User: The target is a peptidase S24/S26A/S26B/S26C domain-containing protein from an Actinomycetota bacterium.

Target sequence: MYQGWLGQGWLGHNGVVWWRPNTWGIAKVEGLSMVPTLAPRDKILVHYGAHWGVGDIVLVSQGLRTDVKRVTQVTGQEVWVEGDNALVSIDSRQYGSIAIEQVVAKAIVRLPNLRWKFGSRTKQ

Starting minibinder: ETIERYLNAVDNEEIREMVKSLMRRVREKDPDPSEAQLEEAAKLLIPFFELAAKADDDDDEALASAFNFVRVQ

Computed backbone of the complex, before any changes:
Amino acid sequence: MYQGWLGQGWLGHNGVVWWRPNTWGIAKVEGLSMVPTLAPRDKILVHYGAHWGVGDIVLVSQGLRTDVKRVTQVTGQEVWVEGDNALVSIDSRQYGSIAIEQVVAKAIVRLPNLRWKFGSRTKQ
Amino acid sequence: ETIERYLNAVDNEEIREMVKSLMRRVREKDPDPSEAQLEEAAKLLIPFFELAAKADDDDDEALASAFNFVRVQ
């Protein structure tokens, strides 16, 4: 099993990353690369610094952007990631493997769309 | 630490049951967290769903103000 974000410094809000290992977060999906597993506007619960392995969906730091992809292979300190939607995903099939340190979080569960479940619970 | 006590204090039954169900799935998917860390997840999810249940706003700025929030491609 592997653990991303090993030995990284803390940066916070306003140019400082403020997360710590074993912290939870919410990620909003904005791309199509993980369709049908994740769709745009889906929200997912993520665990920063979690252990992960082949088959897991992870967040990948790409400098100014964060991607969500599936780990399909790990070789040494290199990770191969792919979006579930091969038709549109730009991933390791285009740019090759990434460093293991770029995997910063594990996507744990998709959060249900809440508007329809909780909006106006008794309206007829 | 007592996720159950925390959840039982949640007035909205639908949110309570939703978070209970999600926490079961979290335990299945993520072997790392201690019970205390799982409590932290529940403590994040309850106000997240309470915000969303207002139904007026799926504004990312509100989420970013209240939560550890990121957009992903």

Reply: All structures and binding changes here come from computational predictions, not measurements.

User: What do binder edits L22F and F69K do? L22 touches target L111 and P112; F69 touches target I26 and K28.

Reply: The mutant is predicted to be strongly deleterious. F22 adds target V109 and R110, but K69 makes no lasting contact. Crowding at 22 or lost packing at 69 could be responsible.

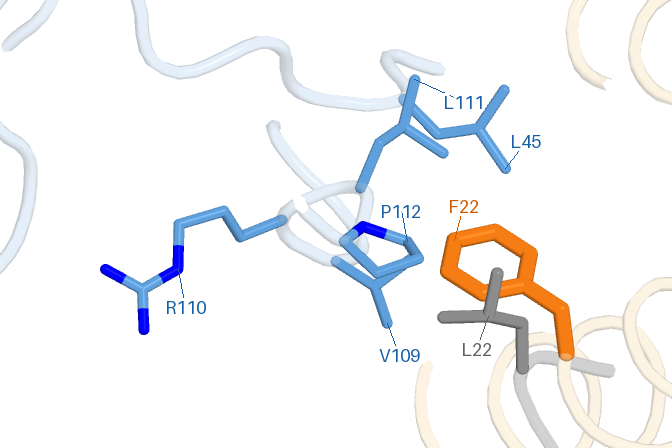
L22F beside target V109, R110, L111 and P112, with the old side chain gray, the new orange and target residues blue. These views use one predicted model apiece and draw its polar contacts as dashes; the description keeps to bonds found in a majority of the models.

User: And M18W, E40L and F48M? M18 meets target P112, K117 and F118, E40 grazes target W24, and F48 contacts target I26, K43 and L111.

Reply: These are predicted to be very damaging. The binder shifts, W18 reaches target L45 and V109 through P112, L40 sits free, and M48 keeps only target I26. Added bulk at 18 and the missing ring at 48 are plausible causes.

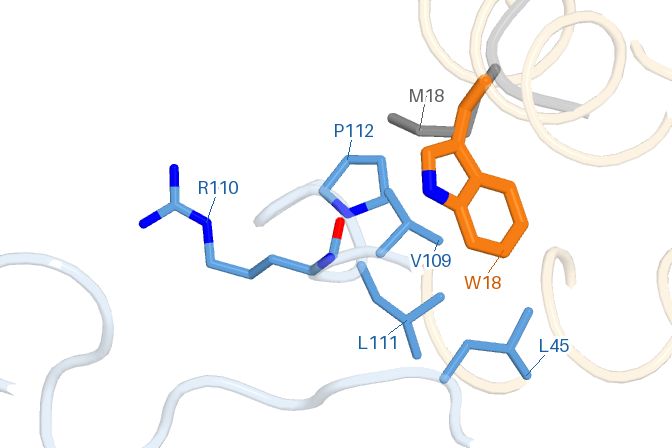
M18W near target L45 and V109 through P112, with the old binder overlaid on the new pose.

User: What about F48D, F49W and D58E? F48 lies against target I26, K43 and L111, F49 against target L111, P112 and L114, and D58 pairs with target R41.

Reply: A strongly deleterious effect is predicted. D48 and E58 lose their contacts, and W49 retains only target L111. A carboxylate probably suits the largely hydrophobic patch at 48 poorly, though any edit could contribute.

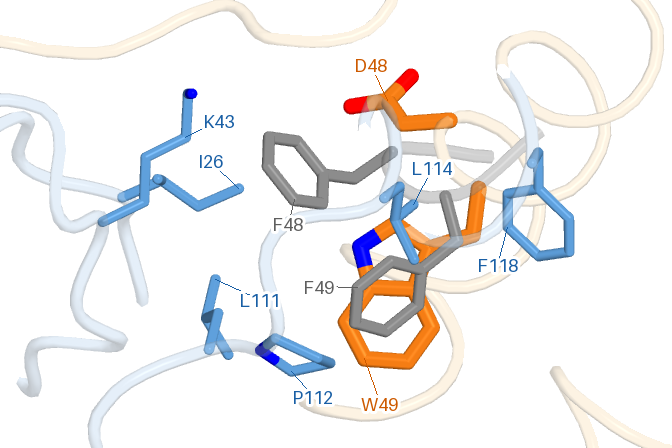
F49W and F48D among target I26, K43, L111, P112 and L114.

User: How do M18S and A41S fare? M18 covers target P112, K117 and F118; A41 touches target W24.

Reply: They are predicted to be highly damaging. S18 reaches only target P112, and S41 leaves the tryptophan. Small polar serines likely bury too little hydrophobic surface.

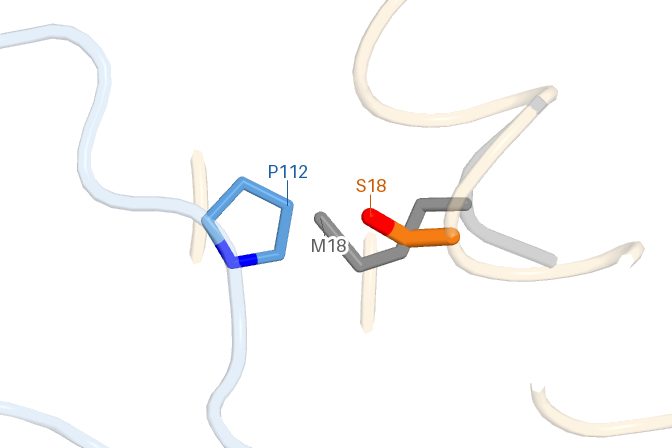
M18S by target P112, with the old binder overlaid on the new pose.

User: What about P33R and F69T? P33 rests on target W24, and F69 on target I26 and K28.

Reply: This mutant is predicted to be neutral, so the reference stays. R33 retains its contact, while T69 keeps both partners and adds target A27. Threonine favors strands and apparently supplies enough packing without a ring.

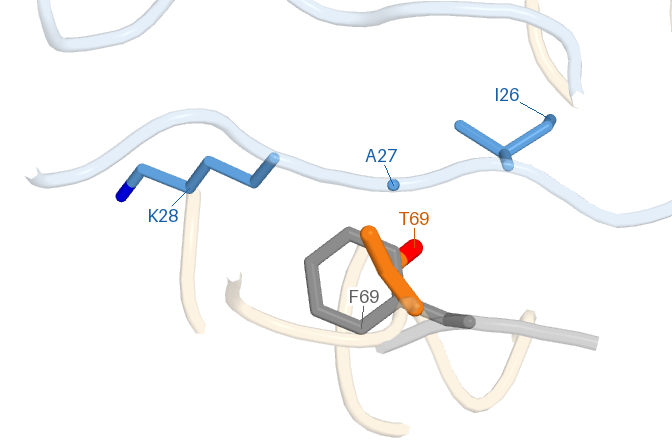
F69T alongside target I26, A27 and K28.

User: And K29R with R71M? K29's backbone hydrogen-bonds to target K106, and R71 forms a salt bridge with target E30.

Reply: Both together are predicted to be tolerated, without gain. R29 adds a hydrogen bond to target I108's backbone, and M71 lies against target K28 and E30. The salt bridge seems dispensable, unless the new contacts compensate.

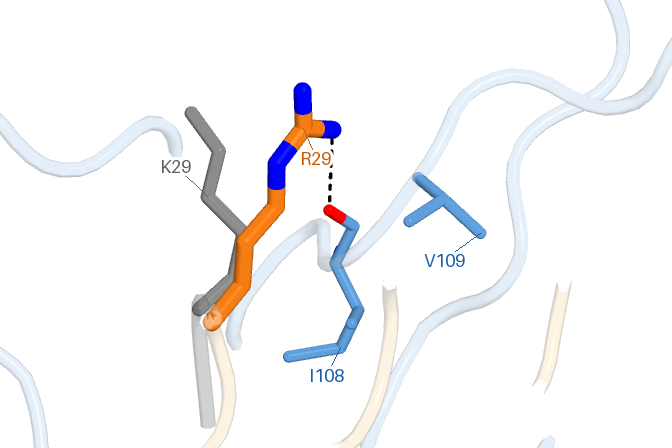
K29R near target I108 and V109.

User: What of D30Y and D32L? D30 hydrogen-bonds to target H47 and touches target I108; D32 hydrogen-bonds to target H51.

Reply: The pair is predicted to be neutral. L32 disengages, while Y30 spreads across target W24, H47, A50 and I108. Aromatic packing may offset the lost hydrogen bonds.

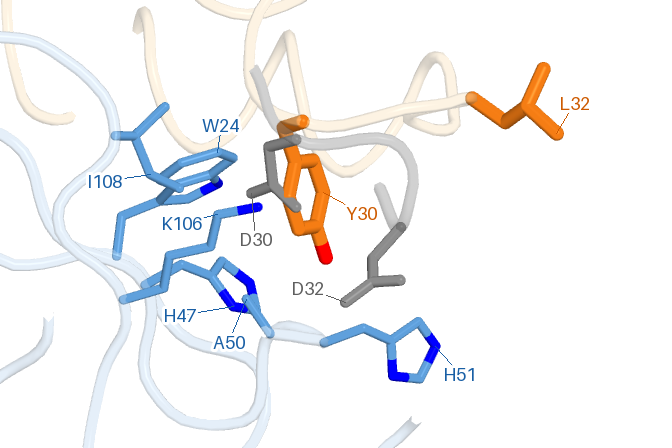
D30Y and D32L around target W24, H47, A50, H51 and I108.

User: How about E14Q, A41Y and Q73P? E14 touches target F118, A41 touches target W24, and Q73 meets target R65 and hydrogen-bonds to target E30 and T66's backbone.

Reply: The prediction is strongly deleterious. Q14 only grazes the target, Y41 adds target L45 and H47, and P73 keeps just target R65. Proline lacks the amide hydrogen used in strand pairing, a likely cost, and tyrosine may crowd position 41.

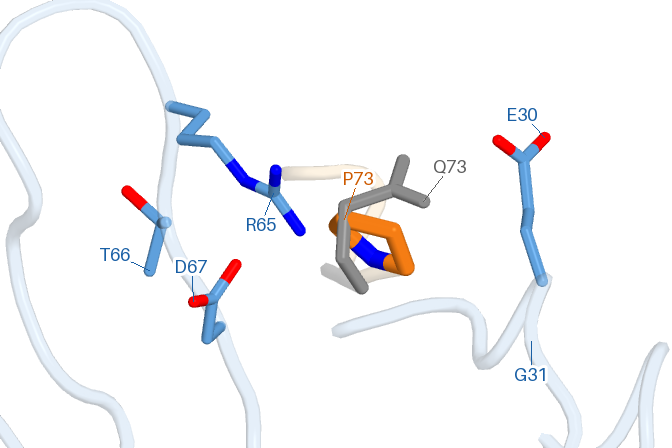
Q73P near target E30, R65 and T66.

User: And V26A with L45W? V26 contacts target W24, I108 and V109; binder L45 contacts target L45 and L111.

Reply: They are predicted to be severely damaging. The binder moves, leaving A26 on target W18 and W45 brushing target W19. Shrinking one hydrophobic residue while enlarging another probably spoils the fit.

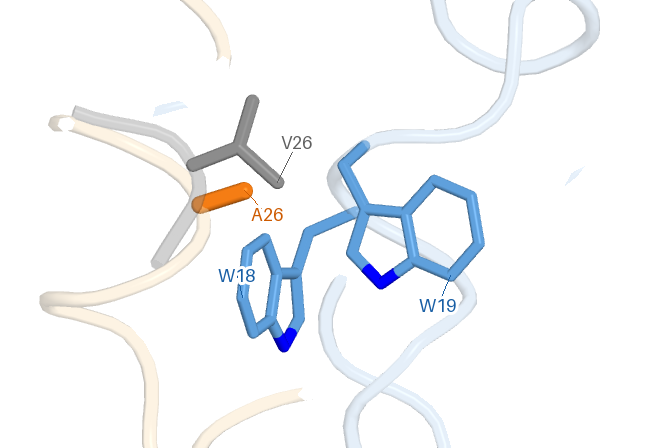
V26A near target W18 and W19, with the old binder overlaid on the new pose.

User: What do R25F, L44P and A52V do? R25 touches target V109, L44 covers target W24 and I26, and A52 grazes target L114.

Reply: This combination is predicted to be strongly deleterious. No reliable binding arrangement emerges, so its contacts are unknown. Proline may disrupt the binder's third helix.

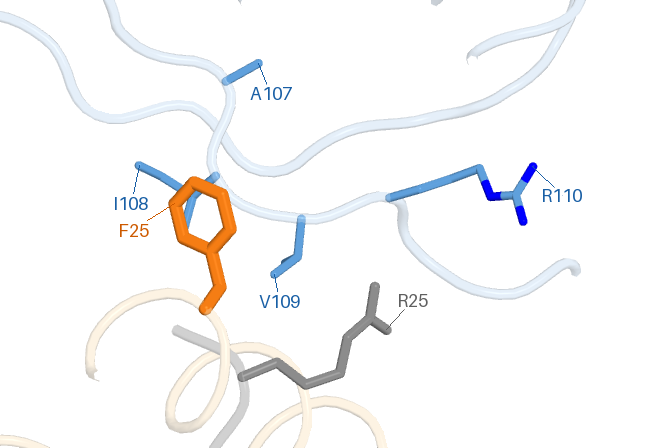
R25F near target I108, V109 and R110, with the mutant overlaid on the earlier design's pose.

User: What about Q37V and D57P? Q37 touches target N22 and hydrogen-bonds through its backbone to target W24; D57 has no stable contact.

Reply: These are predicted to be beneficial, and the mutant becomes the reference. V37 keeps those interactions and now also nestles against target W24, while P57 brushes target R41. Valine likely suits the indole ring, and proline may stiffen its loop.

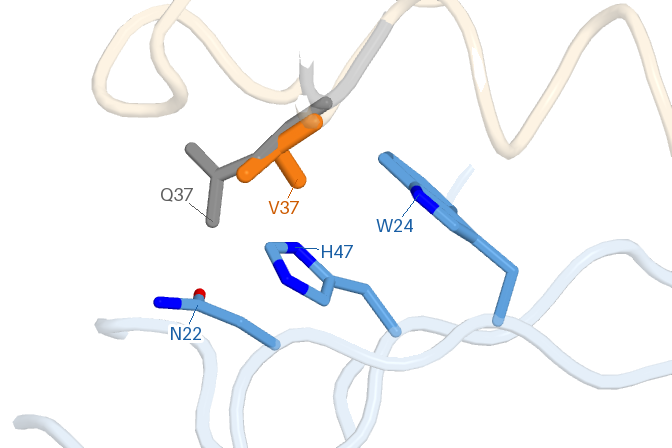
Q37V beside target N22, W24 and H47.

User: And L22F with Q73H? Here L22 touches target P112, while Q73 meets target R65 and hydrogen-bonds to target E30, S33 and T66.

Reply: A very damaging result is predicted. F22 adds target V109 and L111; H73 pairs with the backbones of target T66 and V68 but loses target E30 and S33. Both mutants containing L22F fare badly, suggesting excess bulk, though neither isolates it.

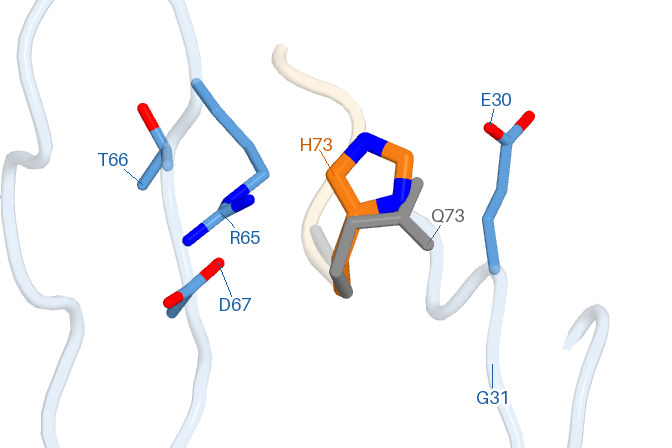
Q73H near target E30, R65 and T66.

User: How do R25Q and V37E compare? R25 rests on target V109, and V37 on target N22 and W24.

Reply: They are predicted to be deleterious, though more moderately. Q25 retains its contact, whereas E37 keeps only the backbone hydrogen bond to target W24. Replacing nonpolar packing with a charge is the likelier cause.

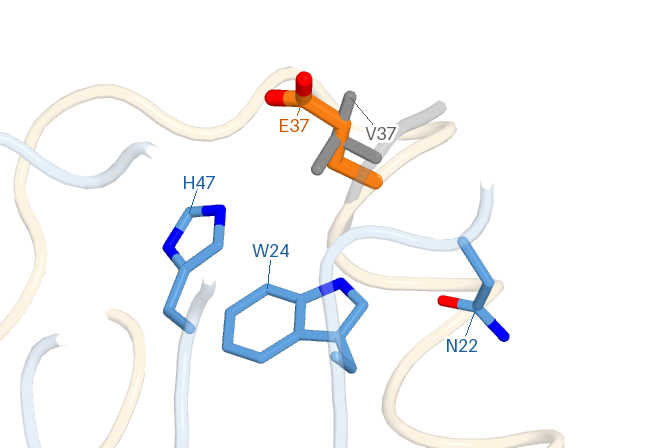
V37E beside target N22, W24 and H47.

User: What about P33A, F48Y and A66H? P33 now touches target H47, F48 contacts target I26, K43 and L111, and A66 has no lasting contact.

Reply: This mutant is predicted to be advantageous and becomes the reference. Y48 keeps all its partners, A33 grazes target H47, and H66 stays free. Binder L63 and F67 newly meet target K43 and I26, respectively, which may help, but no single edit can be credited.

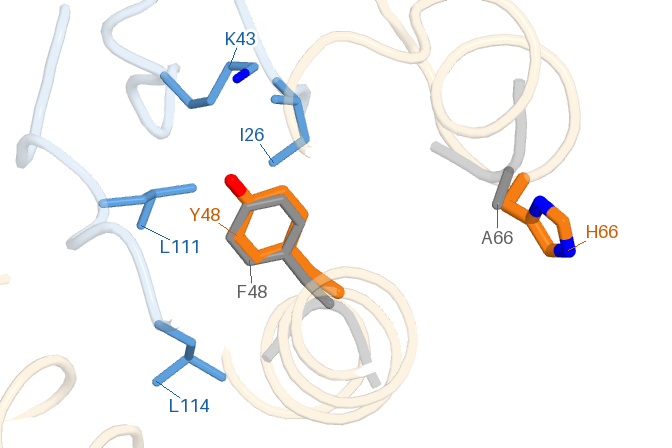
F48Y and A66H with target I26, K43, L111 and L114.

User: And F49W with V72R? F49 covers target L111, P112 and L114. V72 sits among target A27, V29, L59, T66 and V68, its backbone paired with target K28 and E30.

Reply: They are predicted to be highly deleterious. The binder shifts; W49 keeps its partners and adds a hydrogen bond, but R72 touches only target D67. Arginine probably cannot occupy valine's hydrophobic pocket, and F49W, present in another poor mutant, may contribute.

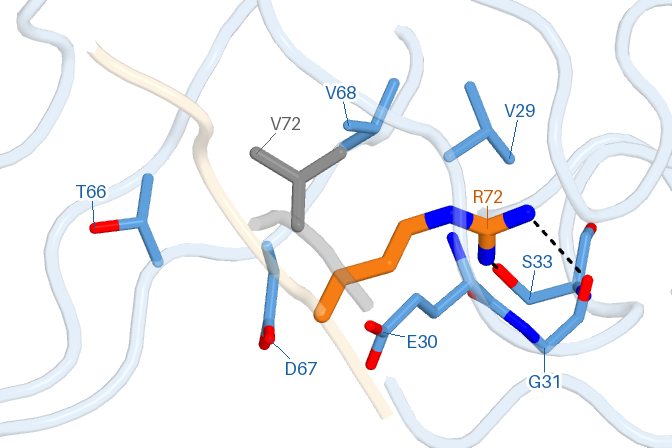
V72R near target V29, T66, D67 and V68.

User: What do V37T and V70I do? V37 contacts target N22 and W24; V70 touches target A27 and pairs with the backbones of target I26 and K28.

Reply: These are predicted to be tolerated, leaving the reference unchanged. T37 stays against target W24 and hydrogen-bonds to target N22, while I70 preserves the pairing and adds target T66. Both are beta-branched like valine, which likely maintains the fit.

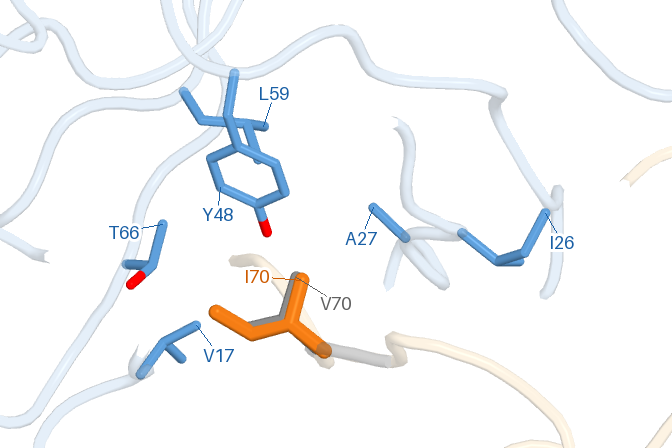
V70I near target I26, A27 and T66.

User: Which design is best overall, and what does this target want?

Reply: The best carries P33A, Q37V, F48Y, D57P and A66H, and is predicted to bind far better than the start.

Final sequence: ETIERYLNAVDNEEIREMVKSLMRRVREKDPDASEAVLEEAAKLLIPYFELAAKADPDDDEALASHFNFVRVQ

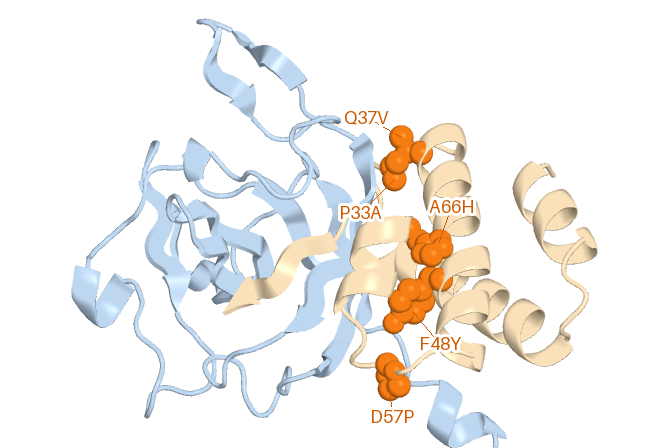
The final complex, with the target pale blue, the binder pale orange and changed side chains as orange spheres.

The predictions favor a binder strand, around 68 to 73, paired with target I26, K28, E30 and T66. It takes valine in the pocket at 72, valine or isoleucine at 70, and phenylalanine or threonine at 69.

They also favor closely fitted hydrophobic residues on the binder helices: M18, L22, L45 and F49 around target L111 and P112, and V26, A41 and L44 against target W24. Position 37 suits valine or threonine, and 48 an aromatic ring, with tyrosine in the best design. Binder positions 29, 30, 32, 33 and 71 appear more permissive.

Since edits come in groups, the warnings are inferences: avoid new charges at 37, 48, 69 and 72, proline at 44 or 73, larger rings at 22 or 49, and big size changes at 18, 26, 41 and 45.